Side-chain changes in a minibinder against a Terribacillus DNA gyrase inhibitor

The target was the DNA gyrase inhibitor from Terribacillus, with the sequence: MKTKVKIENIPTYRIAYFRRVGPYGAANYQTMQTLKEWAAAERLLDDTSIILGISQDNVETTEPQKCRYDAALVINEDFQQDDEVFIGELRGGKYVCFTVQHTAEAMTQAWTDIFHELSNNGFELDNRPTFERFTAKLLKEHYCEICIPIK

The starting minibinder had the sequence: MKKLKLLSEEELVELLKNGDKEEIKEYLKEMMKGTAFSQQMLDFVVDNVNKIDDDLAKAIAKFVISYYKKNKQ

The two are predicted to dock like this:
């Protein structure tokens, strides 16, 4: 078993982010790398850092060519404006979070487990973005959390 | 597929395992209309149709049926 699950009330995050517009998929990796390289160059990464991969759009309202993916660093109020990034928020609330190994093989099994948990537990999805969350420890261990908003 | 009817679990499992990508995509988009079914979830299902075993197909089918019924009420 590779997937751990928990329910968490996640605070609203203030974020600095890079945005890609287009079909979700492998191209999002480059956007995430851009964020990581920027954050490293600005000396913004430490043991408390949180990086997010945010799928902003849903199937009901958005054609794949218009989907927005945000690669984001969680920032505090001391963050100085930088013209390379956008500033925004990811709304907090209740999420079901799945800790998964961040590999192509593990992601297929992770989504299998996610669909099982959603169907078995009757979670009611909320209309907020699904996102990947990487703490410093998770990054070092090649894990991420898939956070799905619930009511 | 314009006035789509909710498939049974068995019928939906068959669609997920043996349907083509566009058929599956259009069905799920219509049946999950009005829910928070993310594009990431849809893309996972569509991109992995050739890898969907019975267990995953059943999990997806139960999820879709449960959420469709809840949102139609």
């Amino acid at each position: 078993m590779k997937t751990k699950v928990k329910i968490e009330n996640i605070p609203t995050y203030r974020i600095a982010y890079f945005r890609r517009v287009g079909p979700y998929g492998a191209a999002n990796y480059q956007t995430m790398q851009t964020l990581k390289e920027w954050a490293a160059a600005e000396r913004l990464l430490d043991d408390t850092s949180i990086i997010l991969g945010i799928s902003q759009d849903n199937v009901e309202t958005t054609e794949p060519q218009k989907c927005r993916y945000d690669a984001a660093l969680v920032i505090n109020e001391d963050f100085q404006q930088d013209d390379e990034v956008f500033i925004g928020e990811l709304r907090g609330g209740k999420y079901v979070c799945f800790t998964v190994q961040h590999t192509a093989e593990a992601m297929t099994q992770a989504w299998t487990d996610i669909f099982h948990e959603l169907s078995n537990n009757g979670f009611e999805l909320d209309n907020r973005p699904t996102f990947e969350r990487f703490t410093a420890k998770l990054l070092k261990e090649h894990y991420c959390e898939i956070c799905i908003p619930i009511k | 597929m314009k006035k789509l009817k909710l498939l049974s679990e068995e019928e939906l499992v068959e669609l997920l395992k043996n349907g083509d990508k566009e058929e599956i995509k259009e069905y799920l988009k219509e049946m999950m209309k009005g829910t928070a079914f993310s594009q990431q979830m849809l893309d996972f299902v569509v991109d992995n149709v050739n890898k969907i075993d019975d267990d995953l197909a059943k999990a997806i089918a139960k999820f879709v049926i449960s959420y469709y019924k809840k949102n139609k009420q």

All structures and effects on binding are a prediction model's presumably reasonable guesses, and none was measured.

The first mutant was M41L+V45K+F63M. In the starting design, which served as the baseline, M41 and V45 of the binder's third helix and F63 of its fourth all touched target F115. M41 also reached target W111, L125 and I148, and F63 reached L118 and L125. With these mutations in place, the target was predicted to be engaged far worse than by the baseline. No reliable pose emerged. A charged lysine plausibly suited this hydrophobic surface poorly, but the mutations could not be judged separately.

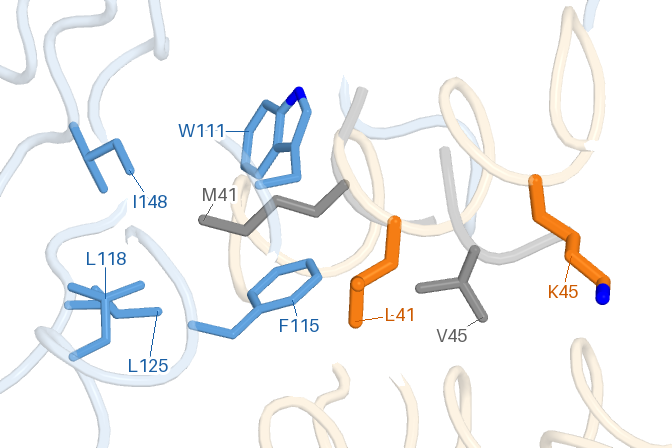
M41L and V45K near target W111, F115, L118, L125 and I148, with old side chains in gray, new ones in orange and target residues in blue. Here and below, any dashes link polar atoms that lie close in one sampled model; the discussion ignores those that don't recur across predictions.

F63I alone replaced the ring that lay against target F115, L118 and L125. What followed for predicted binding was impairment. I63 kept F115 and L118 but touched S119 instead of L125, and hydrogen bonds from binder G34 to target E60 and binder D55 to target H116 disappeared. The shorter, branched side chain probably could not span the same patch.

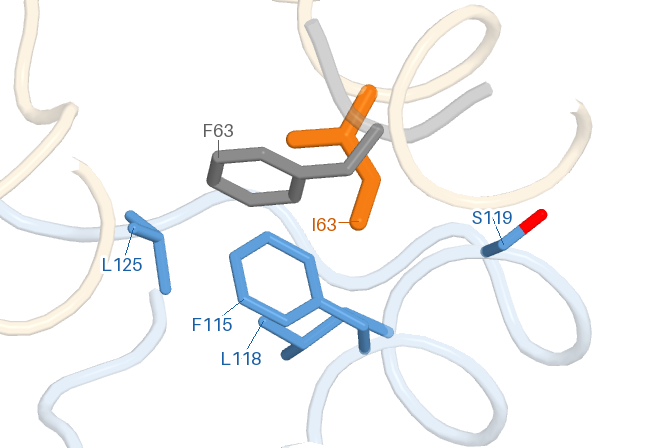
F63I beside target F115, L118, S119 and L125.

In F37Y+Q39E+Y67F, the affected binder residues were F37, a loop residue touching target F115; Q39, a third-helix residue against Y24, N58, V59 and C67; and Y67, a fourth-helix residue against L125. The modelled interaction with the target suffered greatly, and the binder could not be placed with confidence. A new negative charge near target D57 and E60 was one possible cause among the combined changes.

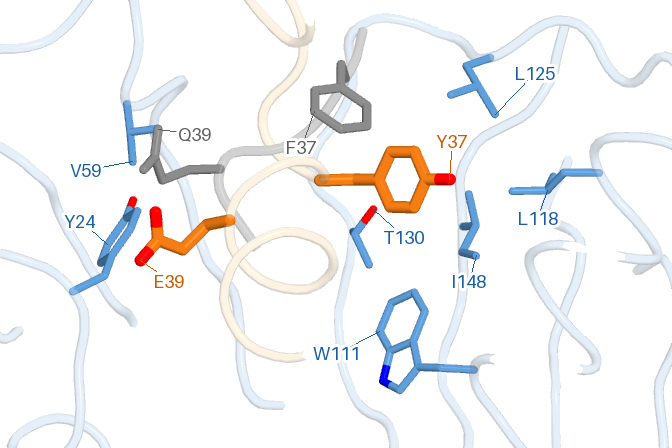
Q39E and F37Y with target Y24, V59, W111, L118 and L125.

A59T altered a small residue of the binder's fourth helix that rested on target F115 and H116. Carrying it, the binder formed a far weaker predicted interaction than the baseline did. The complex had no dependable arrangement. Threonine is bulkier than alanine and less favorable in helices, so it may have disturbed a close approach to the target helix.

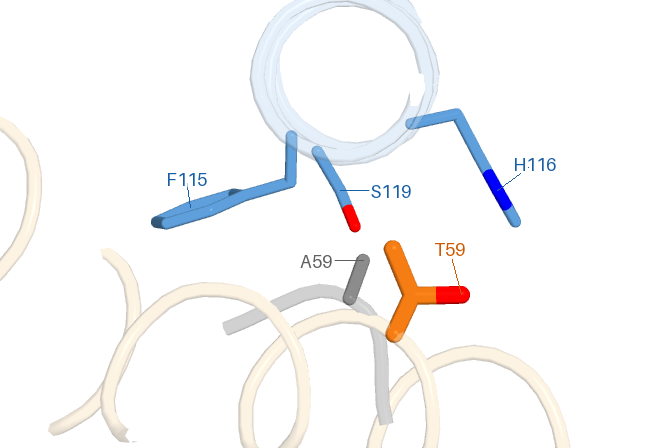
A59T beside target F115, H116 and S119.

F63L+K70E changed the binder's ring on target F115, L118 and L125, together with a fourth-helix lysine that touched target E124. Predicted binding deteriorated sharply, leaving no trustworthy pose. Either reduced hydrophobic coverage or repulsion between the glutamates could have contributed.

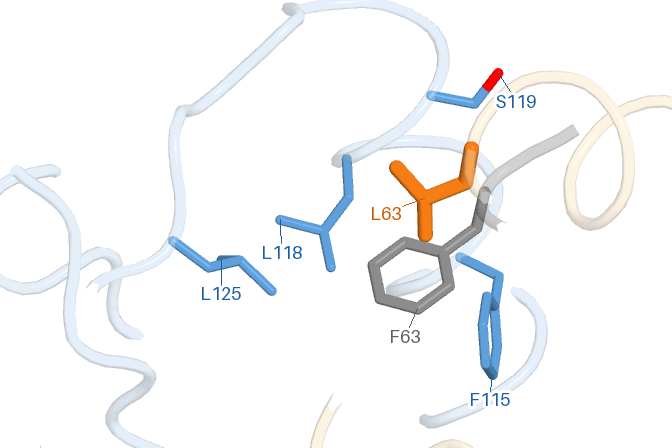
F63L among target F115, L118, S119 and L125.

A36D+F63M paired a change at the same ring with one at binder A36, a loop residue against target L125 and D126. The target was predicted to be engaged far worse than by the baseline. The binder's position was unresolved. An aspartate beside target D126 might have been repelled, and flexible methionine might have replaced the ring poorly, but neither was tested alone.

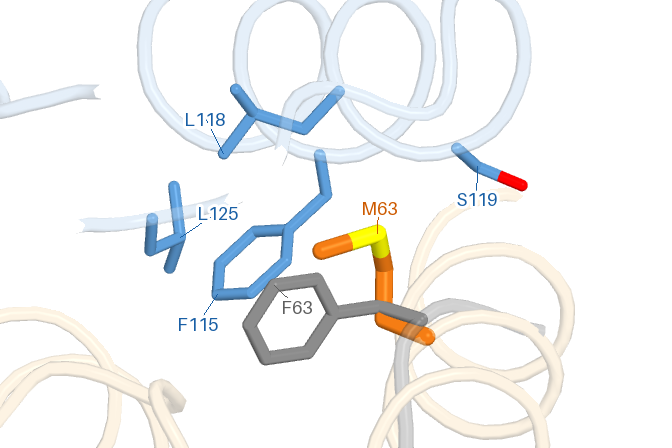
F63M among target F115, L118, S119 and L125.

The binder was next changed by S66F, at a fourth-helix serine with no consistent target contact. The predicted result was enhanced binding. F66 lay against target S119 and G122, probably helping by covering a surface that serine was too small to reach. Elsewhere, binder Q39 gained a hydrogen bond to the backbone of target V59, and binder L56 and A59 gained contacts with F115 and T112, respectively, while M41 lost L125. This mutant became the baseline.

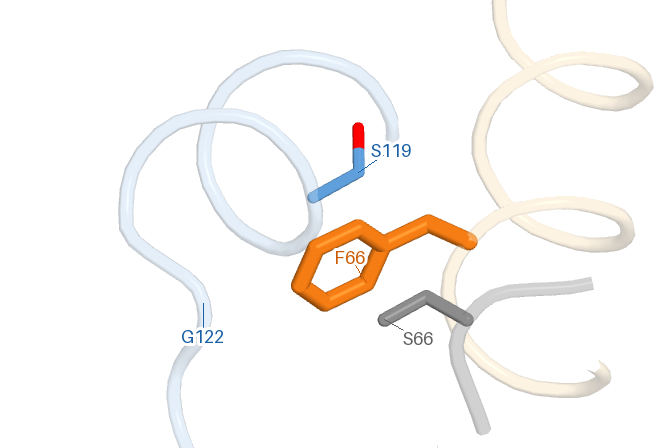
S66F beside target S119 and G122.

F63L was then made alone on that baseline, again replacing the ring on target F115, L118 and L125. The predicted interaction suffered severely, and no credible pose was found. Although also hydrophobic, leucine offers less surface than phenylalanine, which this version of the interface apparently could not spare.

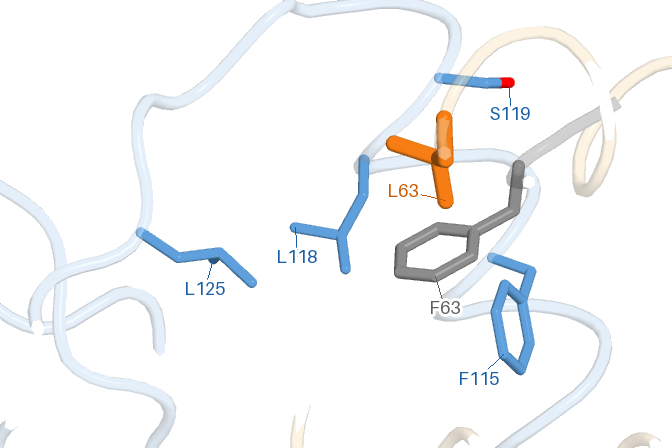
F63L with target F115, L118, S119 and L125.

K33G+F44I+D55E involved binder F44, which lay in the third helix against target T108, W111 and F115, and binder K33 and D55, which only grazed E60 and the T112/H116 pair, respectively. This binder formed a much weaker predicted interaction than the baseline, without a well-defined placement. Loss of the F44 ring was the likeliest cause, given its more substantial contacts, though it was not isolated.

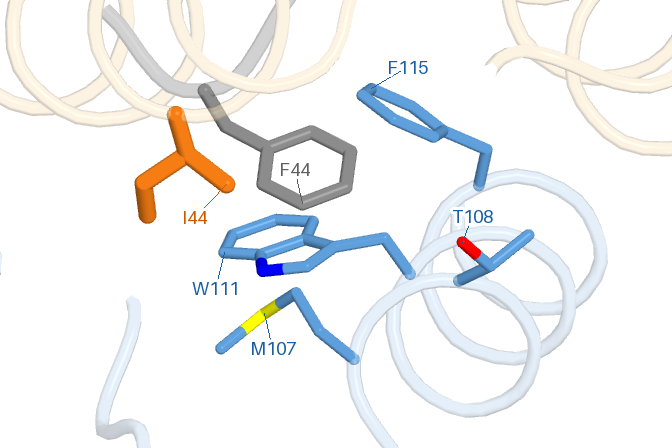
F44I near target M107, T108, W111 and F115.

M32L+K51E changed a residue in the binder's second helix and another in a loop, neither in steady contact with the target. Predicted binding improved. The new side chains made no steady contact either, while binder Q39 lost its hydrogen bond to target V59 and binder F44 lost T108. The contacts therefore did not explain the gain. Both mutations were carried into the new baseline.

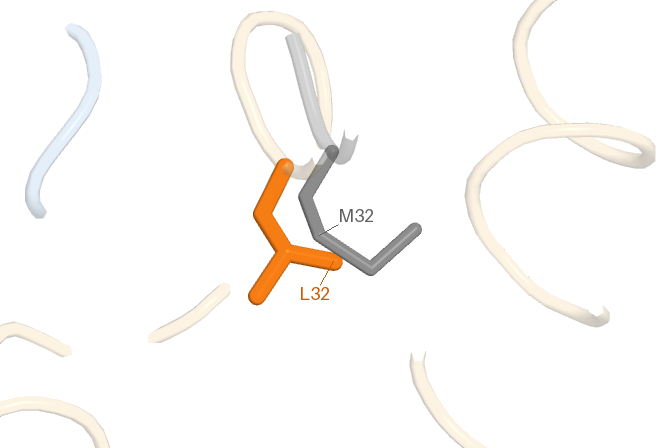
M32L, with no target residue close enough to be drawn.

In A36G+Q39R+Y67N, binder A36 had touched target L125, D126 and N127, and Q39 had touched Y24 and V59. Binder Y67 had rested on L118 and L125 and hydrogen-bonded to the backbone of L118 and F123. With these mutations in place, the target was predicted to be engaged far better than by the baseline.

R39 lay along target Y24, D57, N58 and C67, formed a backbone-to-backbone hydrogen bond with D57, and bonded to the backbone of T61. N67 bonded to the backbone of target F123 and L125, while G36 only brushed the target. Binder G34 gained a backbone hydrogen bond to N127, and binder F37 and M41 gained contacts with F115 and L125, respectively, although a few contacts elsewhere were lost. Arginine's length and charge plausibly suited the acidic target loop, asparagine's amide suited exposed backbone, and glycine may have let the binder loop settle. No single mutation could be credited, and all were carried forward as the baseline.

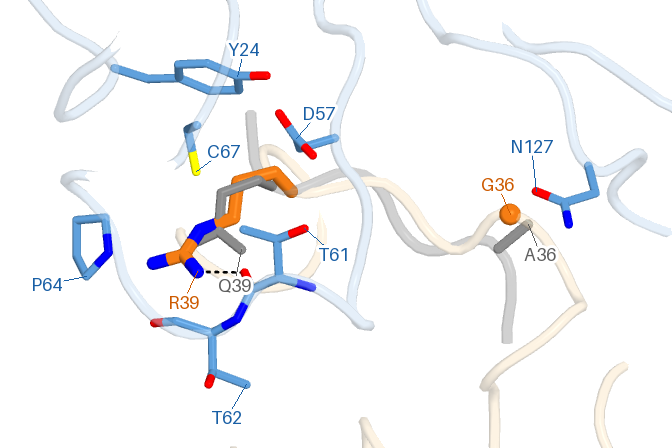
Q39R and A36G with target Y24, D57, T61, C67 and N127.

The binder was then changed by N67K, replacing the amide bonded to the backbone of target F123 and L125. Predicted binding was heavily impaired, and the pose became uncertain. Lysine is long and, unlike asparagine or tyrosine, cannot accept a hydrogen bond through its side chain, so it probably matched this backbone poorly despite the acidic residues nearby.

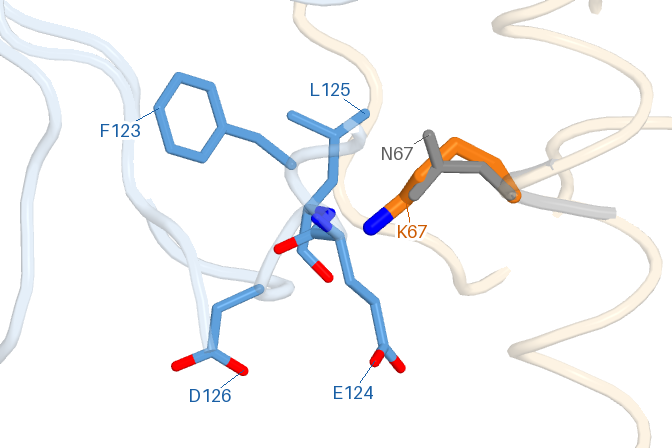
N67K, laid onto the earlier design's pose, beside target F123, E124, L125 and D126.

L56H changed a leucine in the binder's fourth helix that touched target T112. The modelled interaction suffered greatly. H56 still touched T112, but backbone hydrogen bonds from binder G34 to target N127 and binder A59 to target S119 were lost, as was the contact of binder M41 with L125. A more polar residue here may have unsettled how the binder sat as a whole.

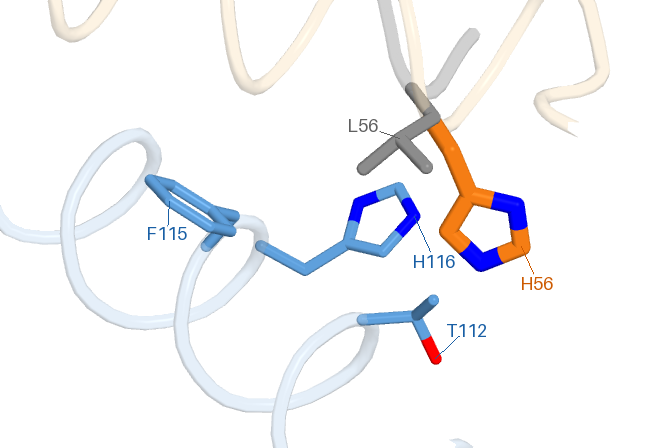
L56H beside target T112, F115 and H116.

F63L was revisited on the current baseline, where the ring still touched target F115, L118 and L125. Carrying it, the binder formed a predicted interaction that roughly matched that of the baseline. L63 kept F115 and L118 but not L125. Binder Q40 gained target Y24, while binder V45 lost F115 and G34 lost its bond to N127. The mutations adopted since the earlier attempt had perhaps made the interface less dependent on the ring. F63 was nevertheless retained.

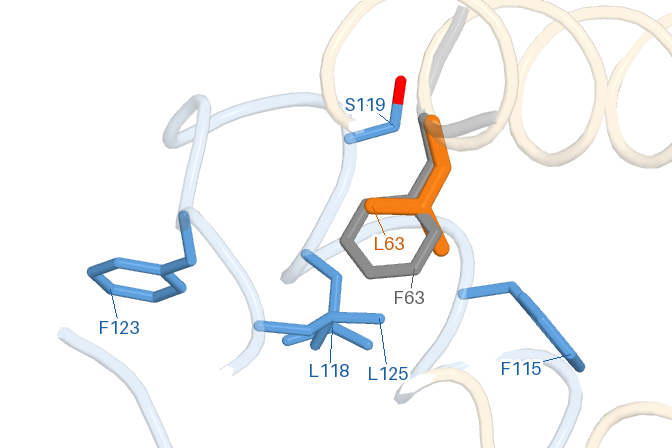
F63L with target F115, L118, S119, F123 and L125.

L56N returned to the binder leucine against target T112. Predicted binding deteriorated markedly. N56 kept that contact and added a hydrogen bond to target H116, but binder R39 lost C67, and the bonds from binder G34 to N127 and A59 to S119 again vanished. Together with L56H, this suggested that leucine's nonpolar packing was worth more than a local hydrogen bond.

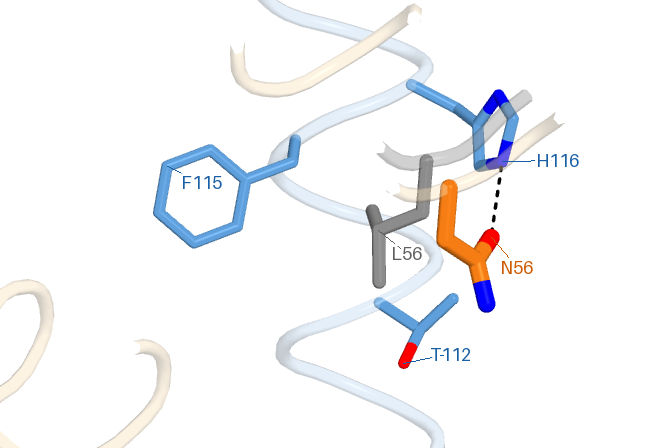
L56N beside target T112, F115 and H116.

In L32K+F37V+D55V, binder L32 and D55 had made only marginal contact with target V59 and H116, respectively. Binder F37 had touched V59, F115 and L125 and shared a backbone hydrogen bond with V59. With these mutations in place, predicted engagement was far worse than for the baseline, and no convincing complex resulted. Valine was probably too short to bridge those target residues, although the other mutations may have contributed.

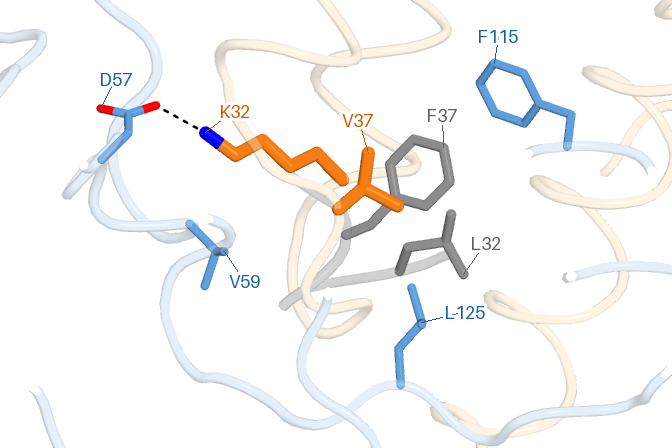
F37V and L32K near target D57, V59, F115 and L125.

G36H+V45W enlarged binder G36, which skimmed target N58 and L125 to N127, and binder V45, which touched F115. What followed was a large impairment of predicted binding. H36 contacted target Q56 to N58 and N127 to P129, and W45 reached T108, W111, T112 and F115, both forming hydrogen bonds. The pose shifted, however. Binder R39 gained a salt bridge with target E60, but binder G34 lost its bonds to E60 and N127, and F37 its bond to V59. The added bulk probably displaced the loop, at a cost that the new contacts did not repay.

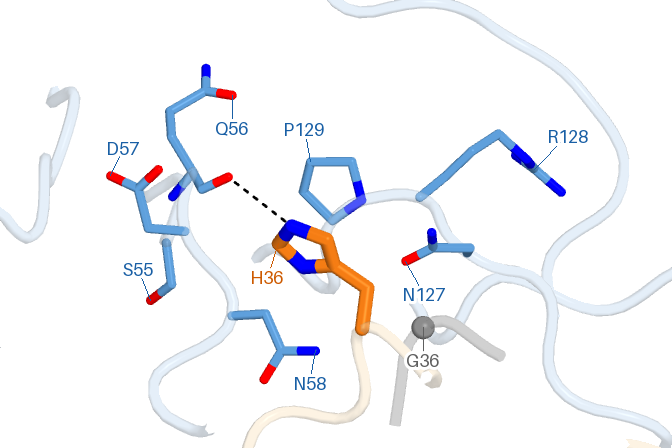
G36H among target Q56, D57, N58, N127, R128 and P129.

G34L replaced the binder loop glycine whose backbone bonded to target E60 and N127. The predicted interaction suffered greatly. L34 kept the bond to E60 but lost that to N127, perhaps because a side chain crowded the loop or restricted its backbone shape.

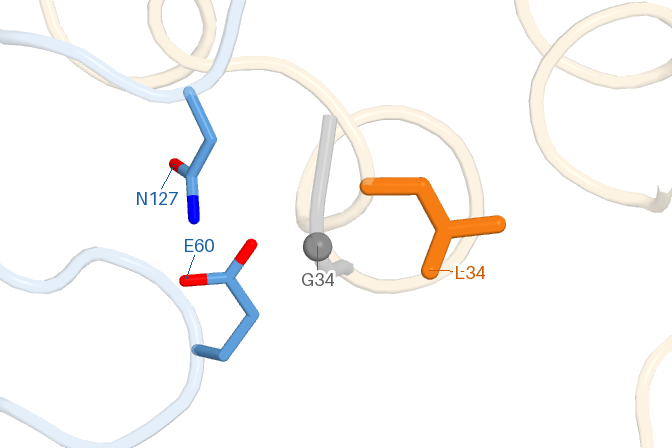
G34L beside target E60 and N127.

The best design overall was thus M32L+A36G+Q39R+K51E+S66F+Y67N, which had a confidently modelled interface and was predicted to bind far better than the starting design. Its sequence was: MKKLKLLSEEELVELLKNGDKEEIKEYLKEMLKGTGFSRQMLDFVVDNVNEIDDDLAKAIAKFVIFNYKKNKQ

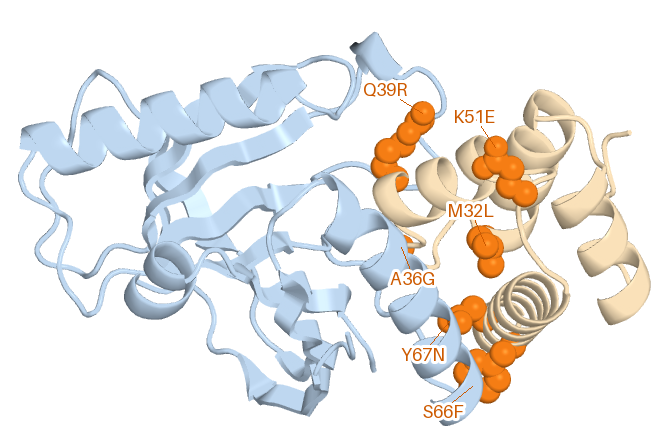
The whole final complex, with the target in pale blue, the binder in pale orange and side chains that differ from the start as orange spheres.

Taken together, the predictions favored a hydrophobic center on target W111, F115, L118 and L125, supplied by binder F37, M41, F44, V45, I60 and F63. Along the target helix, they favored leucine at binder position 56 and small alanine at 59, with an added ring at 66 covering target G122 and its neighbors. Around this center, the favored design bonded to the target's loops, largely to their backbone, through binder G34, F37, R39 and N67, with glycine at 36 leaving room and Q40 bonding to target S55.

The predictions disfavored polar replacements at binder position 56, threonine at 59, lysine at 67 and leucine at 34. Replacing F63 never helped, and leucine there was tolerated only in the final background. Less certainly, because they were tried only in combination, the changes to avoid included acidic residues at 36, 39 and 70, smaller side chains at 37 and 44, bulk at 36, and bulk or charge at 45. Added contacts were no advantage when they came at the expense of the loop's backbone hydrogen bonds.